Q: How does a small binder cover a broad, oily surface bordered by charged and polar side chains? That is the problem posed by this site on an HTH bat-type domain-containing protein from Methanomicrobiales.

The target: MRKLTISLTLGRAFVHFITTTAGFYEKIEVLEILKENAAKGYTLGVARIVLSPGCTLEPARFPPHFRILDTFESHGPEHICLVKVSMPQQFMHLLGWMDMEIIWERPLVFTRETVTFSCTGPEPALEKVVQFAKLLGTVTSVAYEQEDYRGYRLLPQLTEKERLVLATALGSGYYEYPRKISATELAEQLGYSKSTAIEYLRKAENKVIATLVKGDG

The starting minibinder, 67 residues long: SHSFSFFLVFLLFETIAYIYKNSGGTLKDVVKKMVEDVDDDDGFAFFLLALVDDDEVVDELEERRRR

Here is the predicted structure of the unmutated complex.
Amino acid sequence: MRKLTISLTLGRAFVHFITTTAGFYEKIEVLEILKENAAKGYTLGVARIVLSPGCTLEPARFPPHFRILDTFESHGPEHICLVKVSMPQQFMHLLGWMDMEIIWERPLVFTRETVTFSCTGPEPALEKVVQFAKLLGTVTSVAYEQEDYRGYRLLPQLTEKERLVLATALGSGYYEYPRKISATELAEQLGYSKSTAIEYLRKAENKVIATLVKGDG
Amino acid sequence: SHSFSFFLVFLLFETIAYIYKNSGGTLKDVVKKMVEDVDDDDGFAFFLLALVDDDEVVDELEERRRR
């Protein structure tokens, strides 16, 4: 399993073709996908839209296939929006081709002329993503990283302190039989009281065990 | 699980529309040229070429061409 990060350039004329409003936004980040309707060829998602200086959010400036349905939050130039993106429903079949053992990493980032995204998967599947990207524009960066997928989904759920305490406990032999380090010794190593170290351990253990027994939540 | 691939496929649709608008050829010719260097071991080029034979897809891309 490897992590792929791709950046590609779409070209100024093409961006003007699809947005009609070059210079209106600095960045669009697709943060979440809430719903996908294959039969009708659309998806609903959450996007953070960062406007250019002096601009206000004007939904009519976006192309018909990219609709701003609602604004959840606004903080200066930043708007968190419910968006609907559509295309002929027949193109939805290509999603099955693309969904070939790939895990997409948030966010998908559009700047004026660039798209940047990351995904994790086996090398044959990642190579298909690279070939697909070449159809969209000029690929400017392709980076591969070794990915430890086993821990990936657990790390976002643990706090920084929970991760530190759990990792230190594991590395020091706290979870071995017989145990190589006591809870008191572990707490001293971390600079915590015993009760504080145990609290972080219990919180981390509960999150890990709940994920393994009940699945990702 | 299909989440960000939707946006990439959306970009492909818009790329085809853009090239088609600026072309003197048929939609099929445009897509044929786009995929001519693609290694087609898994049939992607075949699926894309079949897609642009669909009457509804052709109608949508013709409408975009007129804009």
């Amino acid at each position: 399993m490897r992590k792929l990060t791709i950046s590609l350039t779409l070209g100024r004329a093409f961006v003007h073709f699809i947005t009609t409003t070059a210079g209106f936004y600095e960045k669009i980040e697709v943060l979440e996908i809430l719903k996908e309707n294959a039969a009708k060829g659309y998806t609903l998602g959450v996007a953070r839209i960062v406007l250019s200086p002096g601009c206000t959010l004007e939904p009519a400036r976006f192309p018909p296939h990219f609709r701003i349905l609602d604004t959840f939050e606004s903080h200066g130039p930043e708007h968190i929006c419910l968006v609907k993106v559509s295309m002929p429903q027949q193109f939805m079949h290509l999603l099955g081709w693309m969904d070939m053992e790939i895990i997409w990493e948030r966010p998908l980032v559009f700047t004026r002329e660039t798209v940047t995204f990351s995904c994790t998967g086996p090398e044959p599947a990642l190579e298909k993503v690279v070939q697909f990207a070449k159809l969209l524009g000029t690929v400017t960066s392709v980076a591969y990283e070794q990915e430890d997928y086993r821990g990936y989904r657990l790390l976002p759920q643990l706090t920084e302190k929970e991760r530190l305490v759990l990792a230190t406990a594991l590395g020091s032999g706290y979870y071995e039989y017989p145990r190589k380090i006591s809870a008191t010794e572990l707490a001293e190593q971390l600079g915590y009281s015993k009760s504080t170290a145990i609290e972080y351990l219990r919180k981390a253990e509960n999150k890990v065990i709940a994920t393994l027994v009940k699945g990702d939540g | 699980s299909h989440s960000f691939s939707f946006f990439l496929v959306f970009l492909l649709f818009e790329t085809i529309a853009y090239i088609y608008k600026n072309s003197g050829g048929t939609l099929k010719d445009v897509v044929k040229k786009m995929v001519e260097d693609v290694d087609d071991d898994d049939g992607f080029a075949f699926f894309l070429l079949a897609l642009v034979d669909d009457d509804e897809v052709v109608d949508e891309l013709e409408e975009r061409r007129r804009r």

A: It lays its first helix, rich in phenylalanine and leucine, across the target's hydrophobic strands and helices. Its third and fourth helices add contacts around target Gln90 to Trp97. All structures and binding effects here come from computation, not measurement.

Q: What does Leu51His do in the binder's third helix?

A: The modelled interface deteriorates. Leucine rests against target Gln90, Phe91 and Leu94, whereas histidine touches only His93. The polar ring probably suits that largely greasy patch less well, so the starting sequence remains the working design.

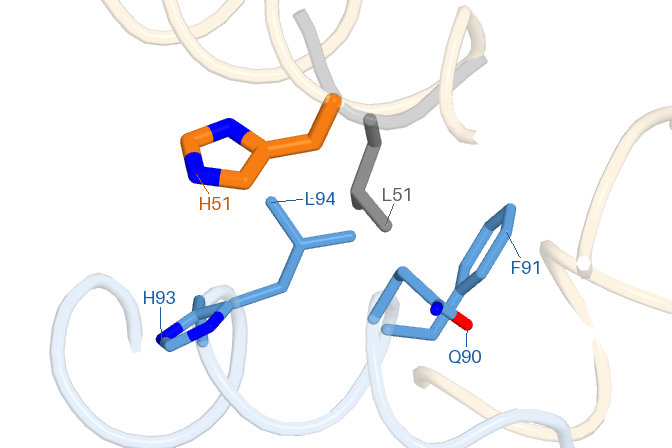
Leu51His near target Gln90, Phe91, His93 and Leu94, with the old side chain gray, the new one orange and target residues blue. Throughout, dashed lines are the polar contacts of just the one model drawn; some don't hold up in repeat predictions, and the text doesn't count them.

Q: And Glu14Asp, in the first helix?

A: This design is predicted to bind worse. Glutamate lies against target Phe14, while aspartate only grazes His16 and Phe17. The charge is unchanged, so the lost reach may be what matters.

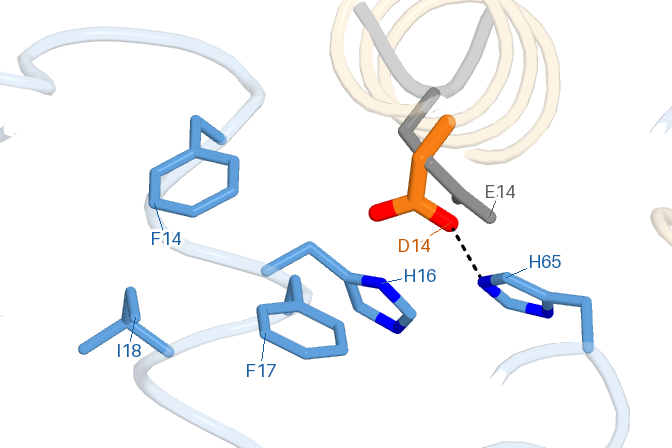
Glu14Asp with target Phe14, His16 and Phe17.

Q: What about Asp42Tyr, in the loop before the third helix?

A: It is predicted to boost binding, and it enters the working design. Aspartate forms a salt bridge with target Lys128. Tyrosine gives that up but lies against Glu127, Lys128 and Gln131, and its backbone hydrogen-bonds to Trp97. An aromatic ring covering the carbon stems of these long polar side chains plausibly offers more than a charge pair competing with water.

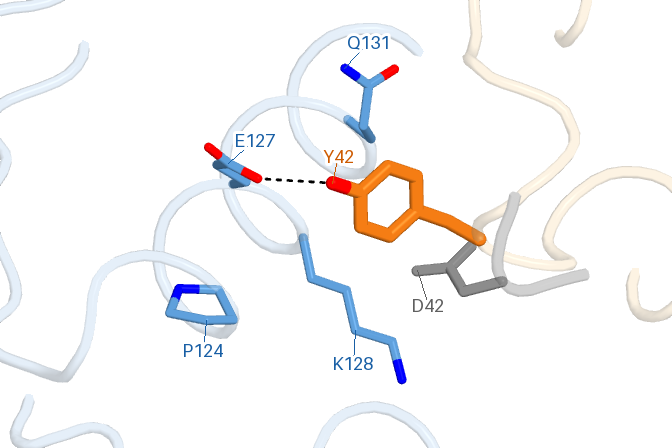
Asp42Tyr beside target Glu127, Lys128 and Gln131, with the old binder laid onto the new pose.

Q: How does Ser5Ala fare, near the start of the first helix?

A: The modelled interface improves, and alanine joins Tyr42 in the working design. Serine hydrogen-bonds to target Trp104; alanine simply rests against it. A methyl group may suit this spot better than a hydroxyl that must shed water, and alanine also favors helix formation.

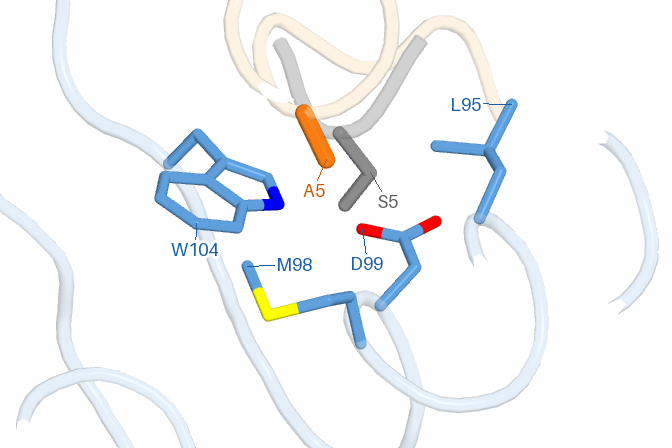
Ser5Ala with target Leu95, Met98, Asp99 and Trp104.

Q: What happens with His2Phe, in the binder's opening loop?

A: The substitution is predicted to be harmful. Histidine touches target Ile33, but phenylalanine sits against Glu36, and binder Tyr42 loses its backbone hydrogen bond to target Trp97. A nonpolar ring may be a poor neighbor for the acid.

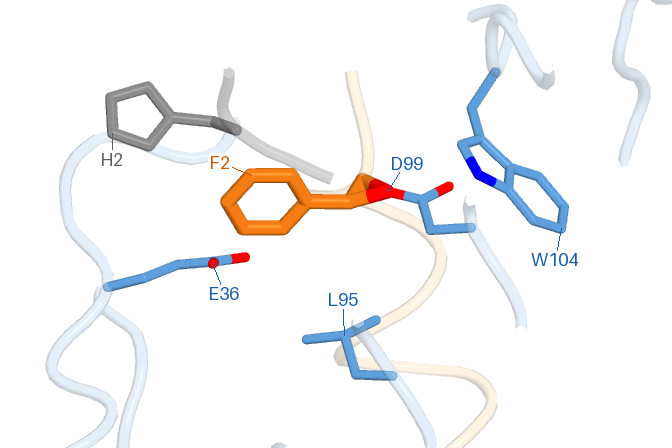
His2Phe near target Glu36, with the old binder laid onto the new pose.

Q: And Phe13Tyr, which adds a hydroxyl in the first helix?

A: It is predicted to diminish binding, so phenylalanine stays. Both rings meet target Met87, Pro88 and Phe91, but tyrosine loses His65. The hydroxyl gains no hydrogen bond to the target, which may leave its cost unpaid.

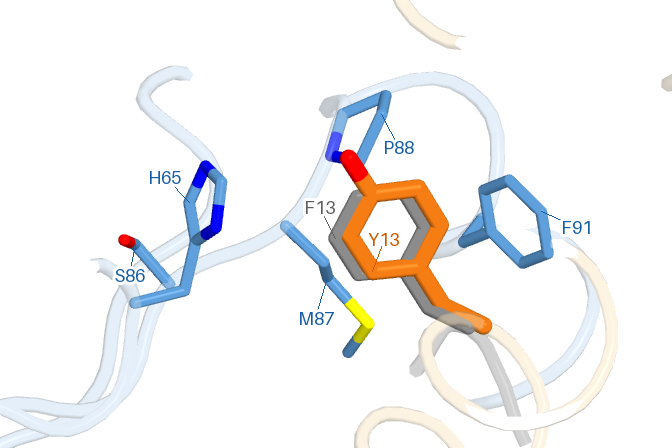
Phe13Tyr among target His65, Met87, Pro88 and Phe91.

Q: What does Leu51Ser do?

A: The modelled interface deteriorates sharply. In the working design leucine touches target Gln90 and Phe91; serine keeps only Phe91. Binder Glu56 also loses its hydrogen bond to Gln90, and binder Glu60 leaves target Pro88. Taken with the histidine result, this suggests that the position needs a sizeable nonpolar side chain.

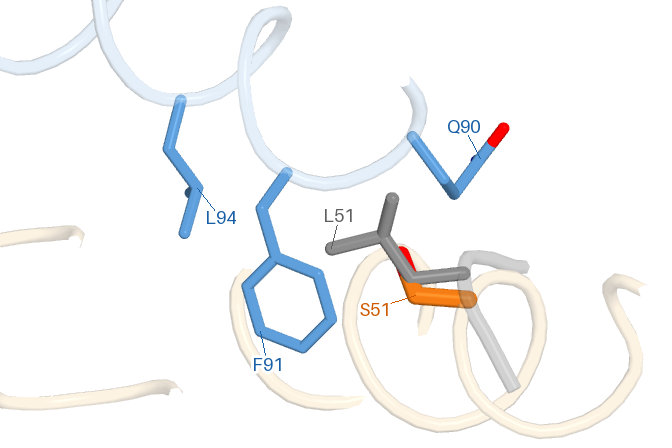
Leu51Ser with target Gln90, Phe91 and Leu94.

Q: What about Phe44Leu, in the third helix?

A: That design is predicted to bind worse. Leucine retains target Trp97, Gln131, Phe132 and Leu135, but gives up phenylalanine's contacts with Leu94, Met98 and Lys128. It appears too small to span this gap between target helices.

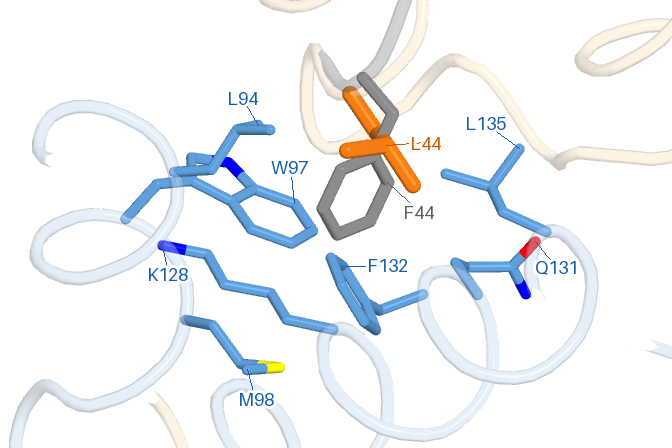
Phe44Leu among target Leu94, Trp97, Met98, Lys128, Phe132 and Leu135.

Q: And Phe47Trp, a turn further along?

A: It is predicted to be harmful. Phenylalanine touches target His93, Leu94 and Trp97, and tryptophan loses the last of these. Binder Tyr42 now leans on Trp97 but loses its backbone hydrogen bond there. The larger ring may disturb the local fit.

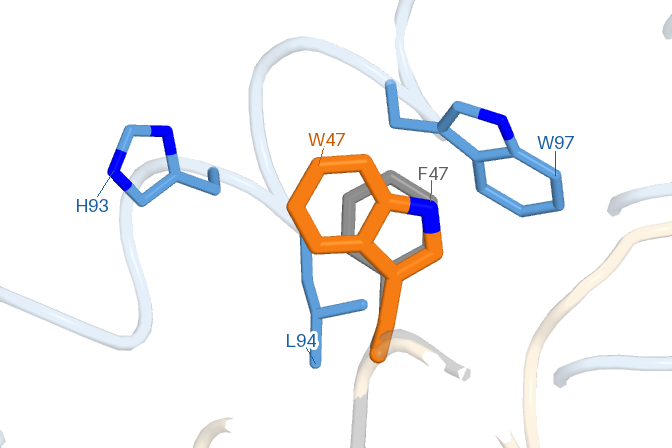
Phe47Trp with target His93, Leu94 and Trp97.

Q: How does Ala5Trp turn out?

A: The substitution is predicted to diminish binding, and alanine stays. Tryptophan reaches beyond target Trp104 to Met98, Val129 and Phe132. Meanwhile binder Phe4 leaves target Glu105, and binder Glu60 loses both Pro88 and its hydrogen bond to His65. The bulk may shift the whole binder, so extra local contact need not mean a better fit.

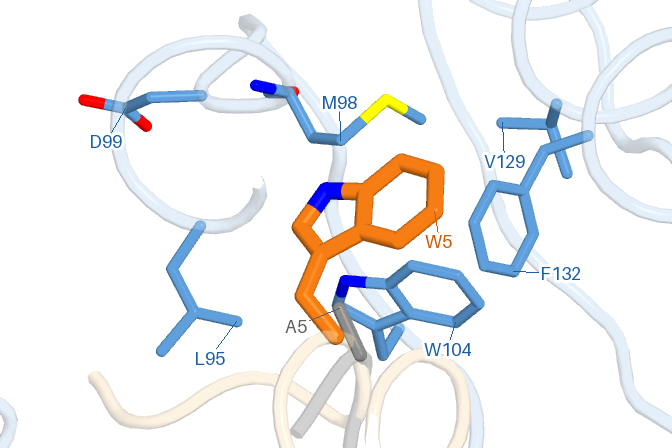
Ala5Trp among target Met98, Trp104, Val129 and Phe132.

Q: What about Phe7Leu, in the first helix?

A: This design is predicted to bind much worse. Phenylalanine covers target Val30, Ile33, Thr43, Val83, Val85 and Leu108, all on strands. Leucine misses Thr43 and Val83, and the hydrogen bond from binder Tyr42 to target Trp97 disappears. The likely problem is an underfilled hydrophobic pocket.

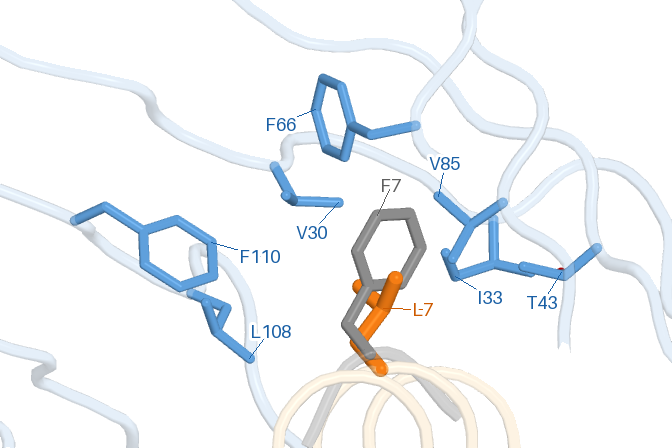
Phe7Leu with target Val30, Ile33, Thr43, Val85 and Leu108.

Q: And the reverse exchange in the third helix, Leu48Phe?

A: It is predicted to be very harmful. Phenylalanine keeps leucine's contact with target Leu135 and adds Leu94. However, binder Asp39 leaves target Gln131, and binder Tyr42 trades its backbone hydrogen bond to Trp97 for a hydrogen bond to Glu127. The ring may displace that loop, though the contacts do not fully explain so large a loss.

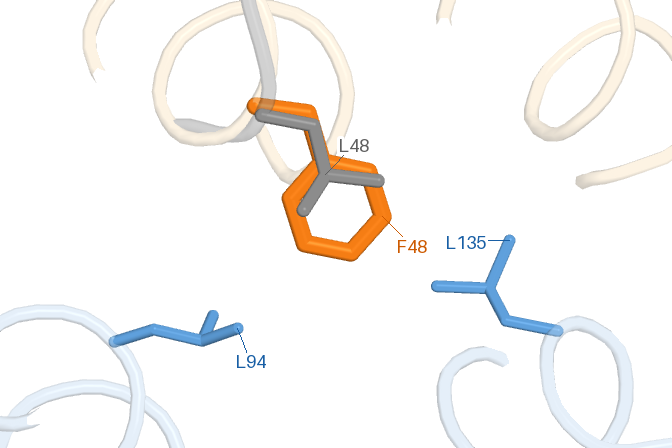
Leu48Phe beside target Leu94 and Leu135.

Q: What does Met34Val do in the second helix?

A: The modelled interface deteriorates. Methionine only brushes target Leu135, while valine makes fuller contact, but binder Phe13 loses target His65 and binder Tyr42 loses its hydrogen bond to Trp97. Valine branches close to the backbone and favors helices less, so the cost may lie in the binder's own fold.

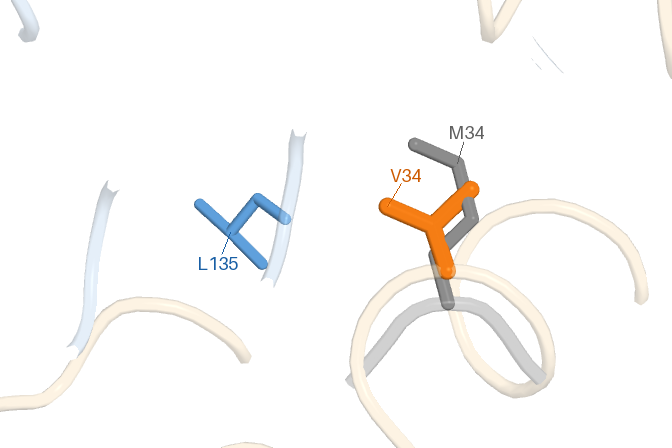
Met34Val beside target Leu135.

Q: What about His2Ile?

A: It is predicted to diminish binding greatly. Histidine rests on target Ile33, but with isoleucine the binder cannot be placed reliably, so there are no trustworthy new contacts to explain the result.

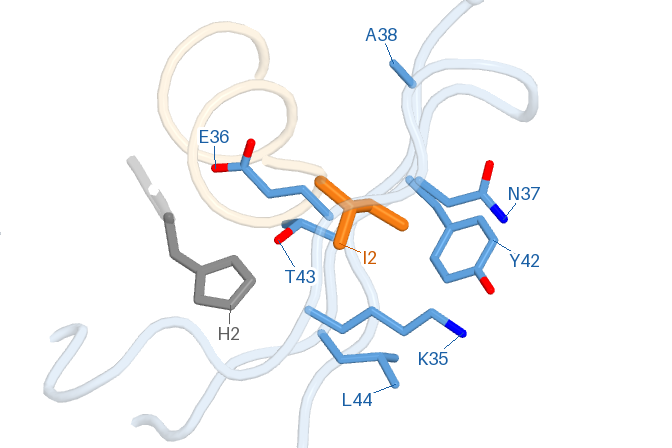
His2Ile near target Lys35, Glu36 and Thr43, with the variant laid onto the earlier design's pose.

Q: And Phe4Leu, at the start of the first helix?

A: It is predicted to be harmless, with no clear gain, so the working design keeps phenylalanine. Leucine retains target Val30, Ile33, Trp104 and Arg106, loses Leu31, Glu32 and Glu105, and adds Leu108. Hydrophobic cover seems to matter more here than the ring itself.

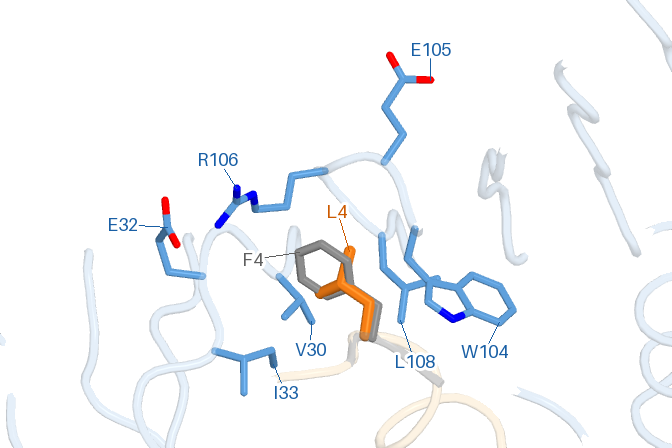
Phe4Leu with target Val30, Ile33, Trp104, Arg106 and Leu108.

Q: How does Ala5Asn fare?

A: The design is predicted to bind worse. Asparagine keeps alanine's contact with target Trp104 and adds a hydrogen bond to it, while binder Phe44 loses target Leu94. Serine, asparagine and tryptophan all trail alanine, which suggests that this position prefers something both small and nonpolar.

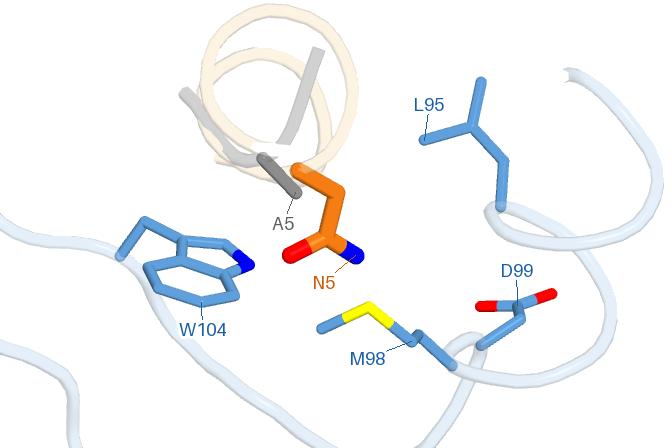
Ala5Asn with target Met98, Asp99 and Trp104.

Q: What happens with His2Trp?

A: It is predicted to be severely harmful. Histidine's contact with target Ile33 has no dependable counterpart, because the pose of the complex becomes uncertain. Every replacement tried here is more hydrophobic than histidine, so its polarity may matter, but the contacts cannot confirm that.

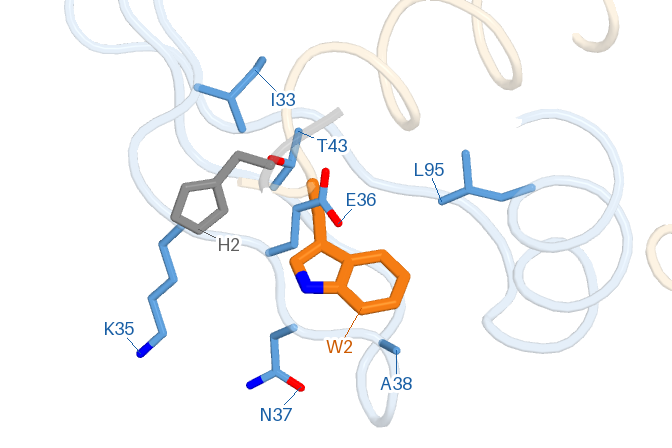
His2Trp near target Ile33, Lys35 and Glu36, with the variant laid onto the earlier design's pose.

Q: And Arg64Lys, in the fourth helix?

A: The modelled interface is about as good as before, and arginine stays. Both side chains hydrogen-bond to target His65, and lysine also rests against it. Either long, flexible donor seems adequate.

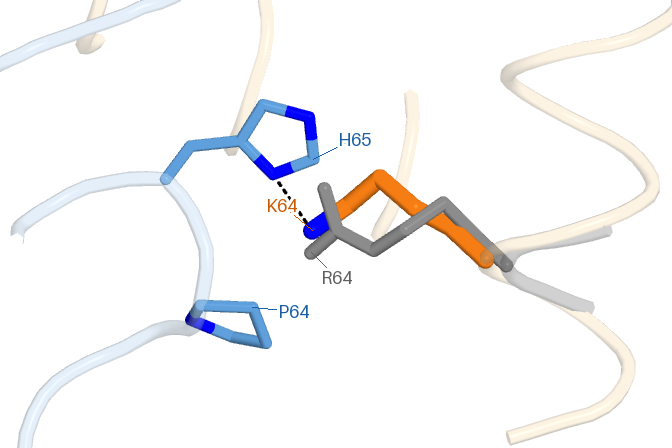
Arg64Lys beside target Pro64 and His65.

Q: Which design comes out best overall?

A: The one carrying Ser5Ala and Asp42Tyr. It is predicted to bind far better than the start, and its interface is modelled with confidence.

Its sequence: SHSFAFFLVFLLFETIAYIYKNSGGTLKDVVKKMVEDVDDDYGFAFFLLALVDDDEVVDELEERRRR

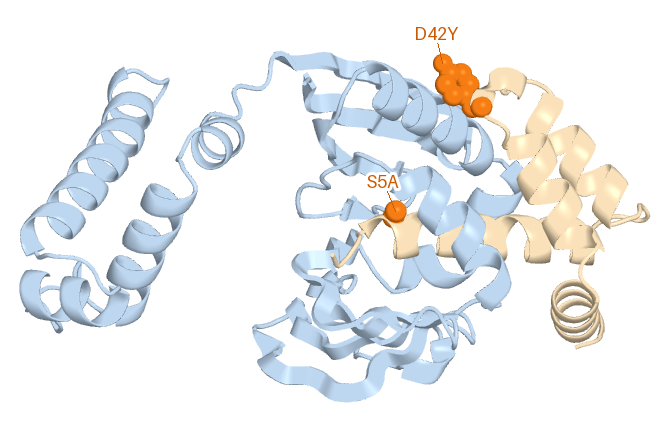
The whole final complex, with the target pale blue, the binder pale orange and the side chains that differ from the start as orange spheres.

Q: So what does this target want from a binder?

A: The predictions favor hydrophobic side chains sized to each pocket. Binder Phe7 fills the patch around target Val30, Thr43 and Val85, and binder Phe44 spans the gap between target Leu94 and Phe132. Leucine falls short at both, though it serves at binder position 4. Binder Phe13 and Leu51 cover the region around target Phe91 and do better than their more polar replacements. Binder Phe6, Leu8, Val9, Phe10 and Leu12 also line the interface, but are untested.

Binder position 5 favors a small nonpolar residue against target Trp104. At the polar rim, binder position 42 favors tyrosine over a salt-bridging aspartate, position 14 prefers glutamate to aspartate, and position 64 accepts arginine or lysine.

The predictions argue against larger side chains at binder positions 5, 47 and 48, valine in place of Met34, and hydrophobic replacements for His2. An added contact or hydrogen bond is not enough by itself; it seems to pay only when the rest of the binder stays well seated.